User: The target is a GntR family transcriptional regulator from Actinomycetes.

Target sequence: MSGRAHRVADLVRKGILDGTHPVGSRLSEPEVCAALDVSRNTLREAFRALAEERLVVHELNRGVFVRIPTAQDVHELYDARRLVECAAVRDHGRRTDGLADVAAALERAQRRADAGDWVGVGAADVDFHRALTALGSSRIEALMQGIWNELRLVFHGVGRPEEFHGPYLRRNHAILDTLRERGGVAAARRLRSYLDEAERQVLRAHRAAPPAPGA

Starting minibinder: MRRLFRRLYRFSFRRRPAQNTYEVIRSDGQRMRLPVVPGPVTEDQILWTMFFLFPPDLSAEERRELKEAFFSLGHLTLEEFLRELRRRMR

Advisor: Every structure and change in binding discussed here is a computational prediction, with no measurement behind it.

User: What happens when binder Trp48 is mutated to Glu?

Advisor: This variant underperforms the start by a wide margin in silico. Trp48, on helix 2, lies against target Leu11, Gly15, Thr20 and His21, whereas the Glu version has no reliably predicted binding arrangement. A negative charge may be costly on this partly nonpolar patch. The start remains the working design.

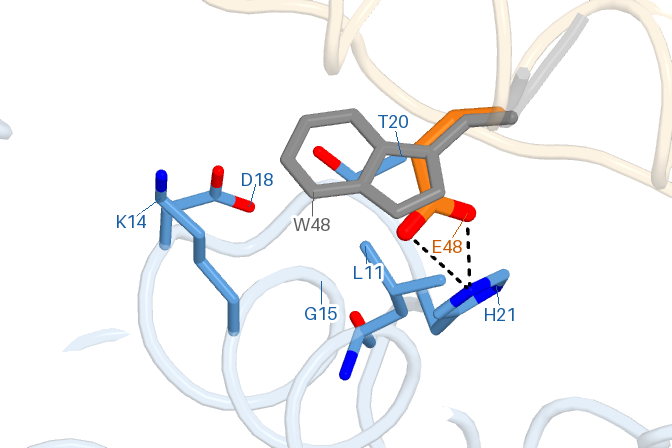
Binder Trp48 to Glu, with the old side chain gray, the new one orange, and target Leu11, Gly15, Thr20, His21 and their neighbours blue. Here and below, any dashes link polar atoms that lie close in one sampled model; the discussion ignores those that don't recur across predictions.

User: What about Gln19 to Asp in the binder?

Advisor: It performs about the same in silico and is not kept. From a loop, Gln19 touches target Val119 and Pro161 and hydrogen bonds to the Gly159 backbone. The shorter Asp retains only Val119, suggesting that the other contacts contribute little.

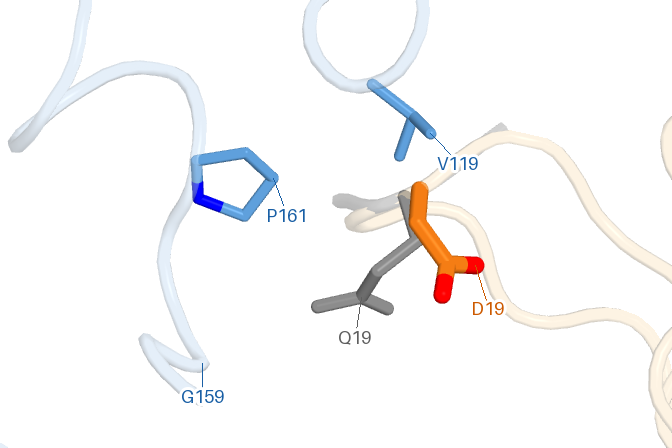
Binder Gln19 to Asp beside target Val119, Gly159 and Pro161.

User: And Tyr9 to Asn together with Gln30 to Tyr?

Advisor: The pair underperforms the working design in silico. Binder Tyr9, in a loop, rests against target Glu31 and hydrogen bonds to it, while Gln30 on strand 3 only grazes target Arg26. Asn may be too short to replace Tyr9, but the new complex is uncertain and either mutation could be responsible.

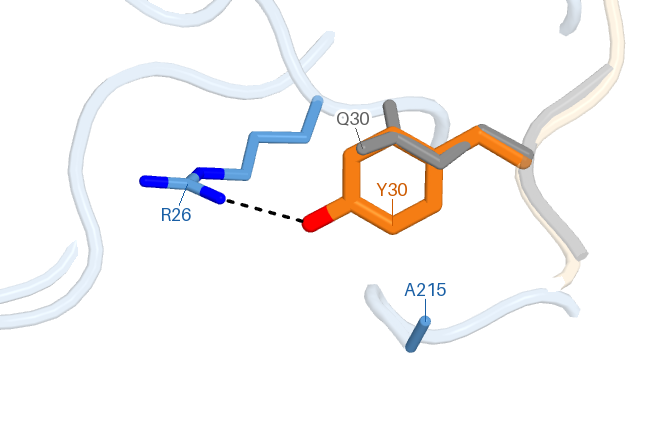
Binder Gln30 to Tyr with target Arg26 and Ala215.

User: How does Arg31 to Met fare with Met50 to Tyr?

Advisor: In silico, it underperforms heavily. Binder Arg31 on strand 3 skims target Pro22 and Pro213, and Met50 on helix 2 sits against target Ala35. The variant cannot be placed dependably on the target, and this comparison does not separate the mutations.

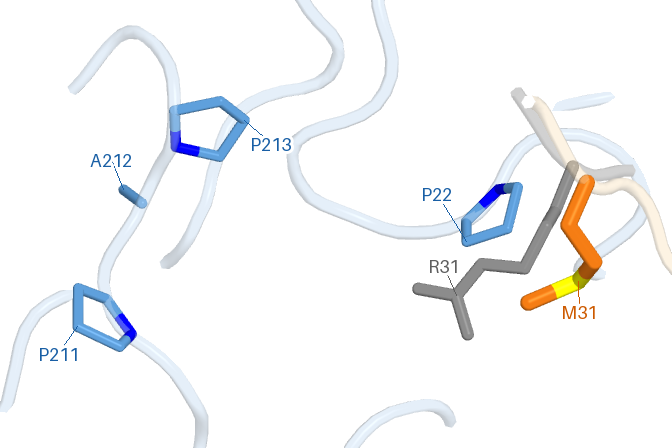
Binder Arg31 to Met near target Pro22 and Pro213.

User: What do Gln30 to Met and Leu34 to Val do?

Advisor: Together they underperform in silico. Both original residues are on strand 3 at the fringe of the interface, Gln30 by target Arg26 and Leu34 by target Thr20. Such faint contacts do not explain the loss, and the variant's own arrangement is unclear.

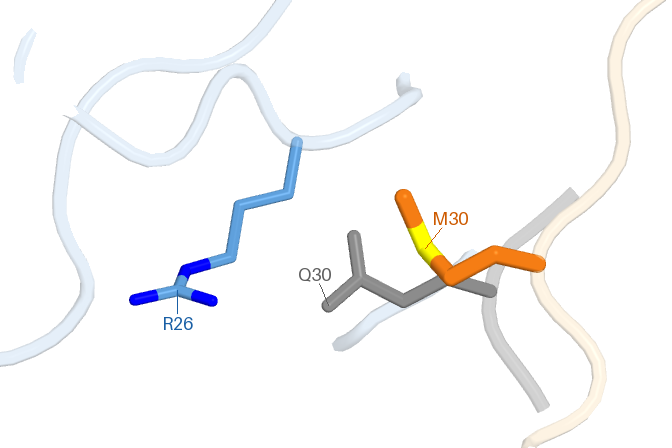
Binder Gln30 to Met next to target Arg26.

User: What about Met50 to Tyr alone?

Advisor: It also underperforms greatly in silico, so this mutation is enough to cause a large loss with binder Arg31 intact. Flexible Met fits against target Ala35, while Tyr yields no trustworthy complex. A rigid aromatic ring is probably too bulky so close to the target helix.

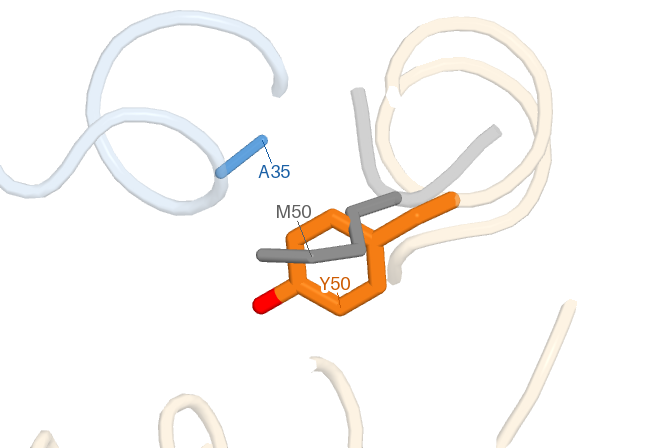
Binder Met50 to Tyr facing target Ala35.

User: And Asp44 to Glu combined with Phe51 to Asn?

Advisor: This variant strongly underperforms in silico, leaving the working design unchanged. On helix 2, Asp44 forms a salt bridge with target Lys14, and Phe51 covers target Val32 and Ala35. The new contacts cannot be read reliably. Glu preserves the charge whereas Asn gives up a hydrophobic surface, so Asn is the likelier cause, though it is not isolated.

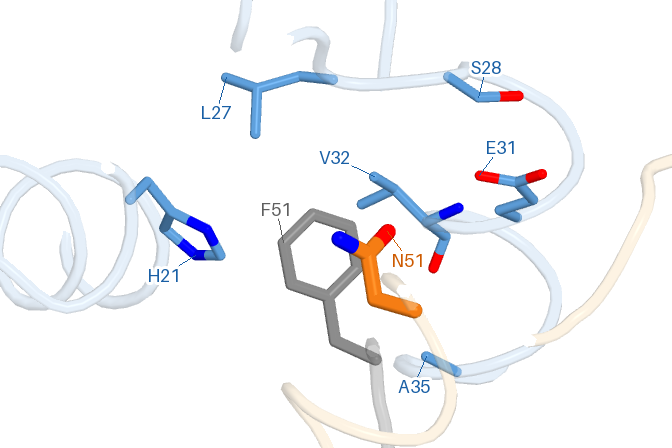
Binder Phe51 to Asn among target His21, Leu27, Val32 and Ala35.

User: What does binder Thr21 to Arg do?

Advisor: It outperforms the working design by a large margin in silico and takes its place. Thr21, on strand 2, has no persistent contact with the target, but Arg hydrogen bonds to the backbone of target Asp18. Its length and hydrogen bond donors plausibly let it reach a carbonyl that Thr cannot. Arg21 is carried forward.

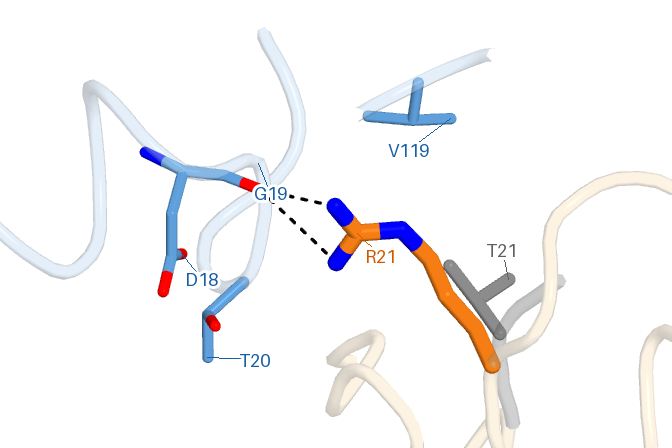
Binder Thr21 to Arg with target Asp18, Gly19, Thr20 and Val119.

User: On that background, how does Trp48 to Asn compare?

Advisor: It comes out roughly level in silico, and Trp stays. Here Trp48 spans target Leu11, Lys14, Gly15, Thr20 and His21 and hydrogen bonds to the Leu11 backbone. Asn keeps Thr20 and His21 and forms a hydrogen bond to the latter, which may offset the lost packing. A large ring therefore seems dispensable, at least with binder Arg21 present.

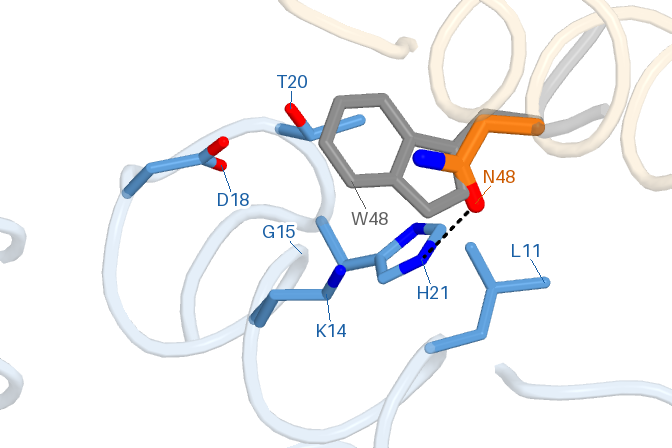
Binder Trp48 to Asn beside target Leu11, Gly15, Thr20 and His21.

User: What about Leu47 to Ile plus Phe54 to Val?

Advisor: The combination underperforms in silico. On helix 2, Ile47 meets target Leu11 as Leu does, but loop residue 54 loses target Ala35 and merely brushes Glu31. Elsewhere, binder Met50 leaves target Ala35, and Phe51 trades target His21 for Ala35. Binder Gln19 and Pro56 gain target Pro161 and Glu31, respectively. Disturbed packing around Ala35 may explain the loss, though neither mutation can be singled out.

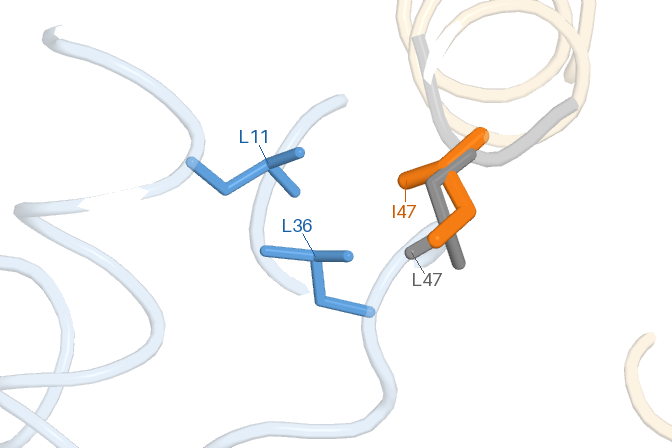
Binder Leu47 to Ile near target Leu11 and Leu36.

User: And Phe54 to Tyr?

Advisor: There is little difference in silico, so Phe remains. Tyr preserves the contact with target Ala35 and extends to Ala34. This loop position appears to accept either aromatic ring, with no predicted benefit from the hydroxyl.

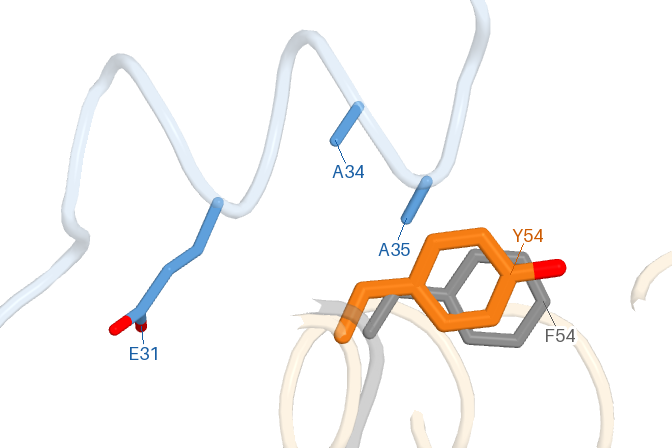
Binder Phe54 to Tyr with target Glu31, Ala34 and Ala35.

User: What if Phe54 to Tyr comes with Arg31 to Asp?

Advisor: That variant underperforms severely in silico, with no dependable bound structure. Since Tyr54 alone is tolerated against target Ala35, suspicion falls on binder Asp31 or the combination. Arg31 makes only glancing contact with target Pro22, which hardly explains the result. Asp might destabilize strand 3, as it generally suits strands poorly.

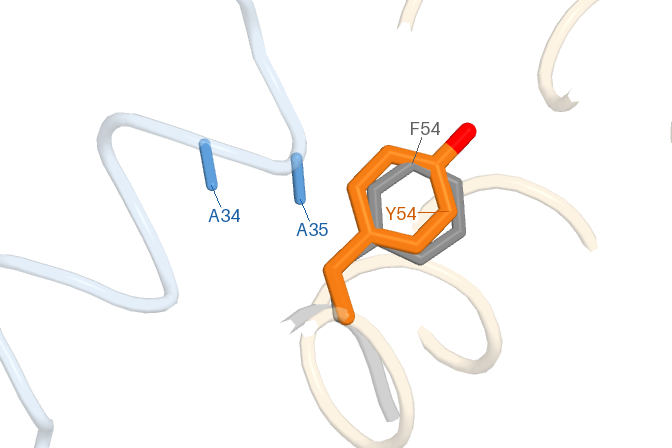
Binder Phe54 to Tyr, in the double mutant, beside target Ala34 and Ala35.

User: How about Gln30 to Ala with Leu47 to Lys?

Advisor: It underperforms the working design in silico. Ala30 gives up a faint contact with target Arg26, while Lys47 still lies against target Leu11. Placing a charge beside that hydrophobic residue may be unfavorable, but the mutations' effects are not separated.

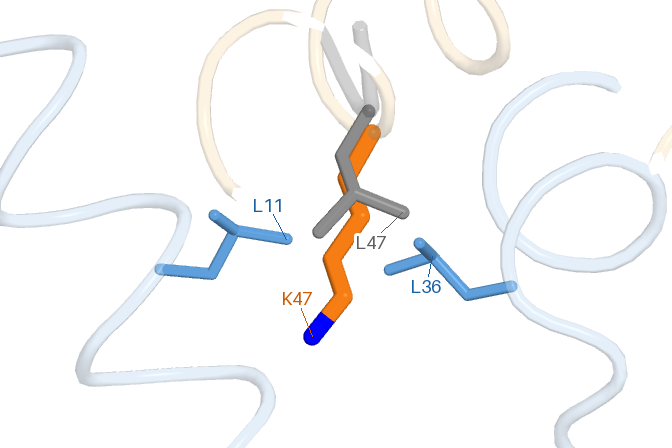
Binder Leu47 to Lys near target Leu11 and Leu36.

User: And binder Arg26 to Tyr with Trp48 to Leu?

Advisor: In silico this pair underperforms sharply. It removes both the strand 2 charge that pairs with target Glu31 and the ring covering the patch from target Leu11 to His21, and no clear binding mode emerges. Because Asn48 is tolerated, the lost salt bridge is a plausible cause, although branched Leu could also fit poorly.

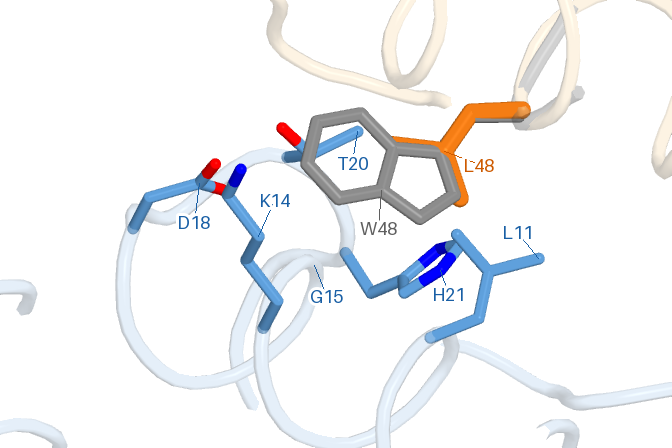
Binder Trp48 to Leu with target Leu11, Gly15, Thr20 and His21.

User: What happens with binder Arg21 to Asn?

Advisor: It underperforms by a long way in silico, so Arg stays. Asn loses the hydrogen bond to the target Asp18 backbone and finds no lasting replacement. Binder Gln19 regains its bond to the target Gly159 backbone, apparently without compensating. Like Thr, Asn is polar but short and neutral, suggesting that reach, and perhaps charge, matters here.

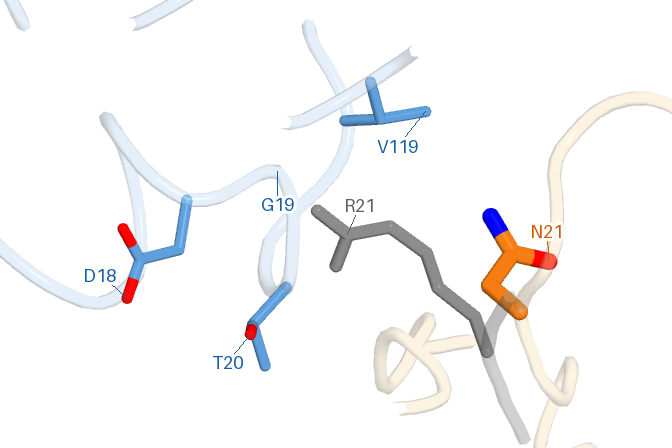
Binder Arg21 to Asn near target Asp18, Gly19, Thr20 and Val119.

User: What about Ala18 to Glu together with Phe51 to Met?

Advisor: This variant outperforms in silico, and both mutations join the working design. Phe51 contacts target Val12, His21, Leu27 and Val32, whereas Met settles along Val32, Ala35 and Leu36. In a binder loop, residue 18 exchanges a light touch on target Gly116 for one on Arg160. Flexible Met may follow the target helix better, and Glu may add weak charge attraction, but neither can take the credit alone.

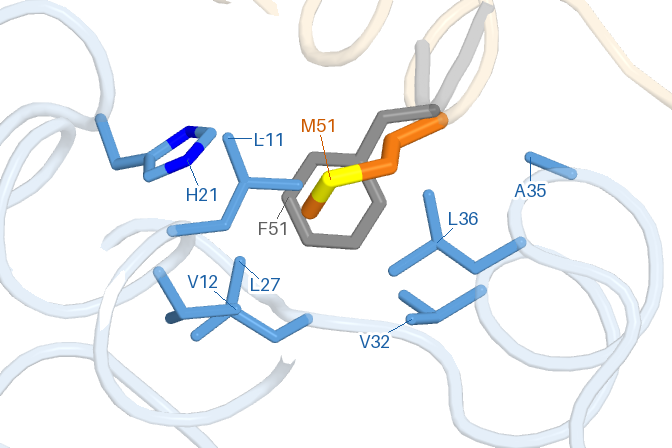
Binder Phe51 to Met among target Val12, His21, Leu27, Val32, Ala35 and Leu36.

User: And Gln19 to Asn with Gln30 to Arg?

Advisor: The pair roughly matches the working design in silico and is not adopted. Asn19 maintains the contact with target Val119. Arg30 gains a salt bridge to target Glu31 but sits near the positive target Arg26, so attraction and repulsion may cancel.

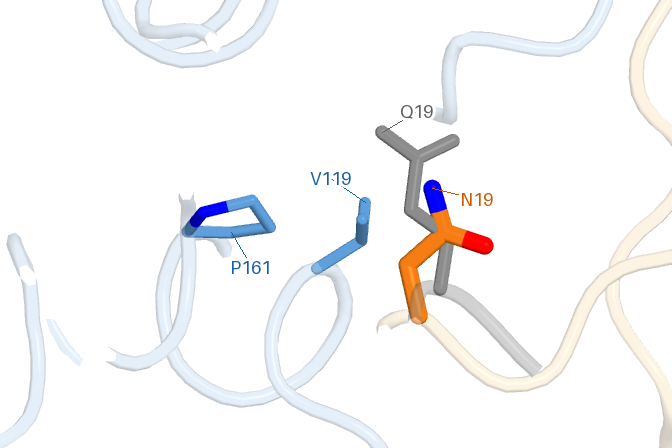
Binder Gln19 to Asn beside target Val119 and Pro161.

User: Which design ranks highest overall?

Advisor: The one carrying Ala18 to Glu, Thr21 to Arg and Phe51 to Met. It far outperforms the start in silico, and its interface is predicted with confidence.

Final sequence: MRRLFRRLYRFSFRRRPEQNRYEVIRSDGQRMRLPVVPGPVTEDQILWTMMFLFPPDLSAEERRELKEAFFSLGHLTLEEFLRELRRRMR

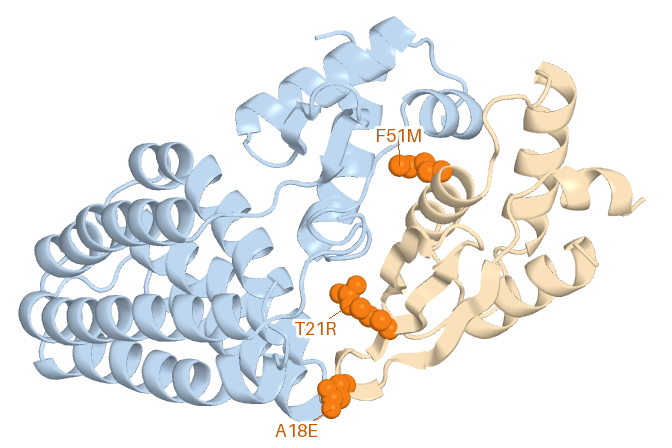
The whole final complex, with the target pale blue, the binder pale orange and the side chains that differ from the start as orange spheres.

User: What does this target want from a binder?

Advisor: The predictions most clearly favor Arg at binder position 21, a long donor reaching the target Asp18 backbone. They also favor hydrophobic side chains on helix 2, with Leu47 against target Leu11, Met50 against Ala35, and Met51 along Val32, Ala35 and Leu36, though Met51 is assessed only alongside binder Glu18. Position 54 takes Phe or Tyr, and position 48 takes Trp or, with Arg21 present, Asn.

Around this core, the favored model keeps salt bridges from binder Arg26, Asp44 and Arg63 to target Glu31, Lys14 and Asp37, respectively. Binder Tyr9 hydrogen bonds to target Glu31, and the binder Arg33 backbone pairs with that of target Thr20.

The predictions argue against Glu at 48, Tyr at 50, and short Thr or Asn at 21. Less certainly, because the evidence comes from paired mutations, they disfavor Asn at 9 or 51, Tyr at 26, Asp at 31, Lys at 47 and Val at 54.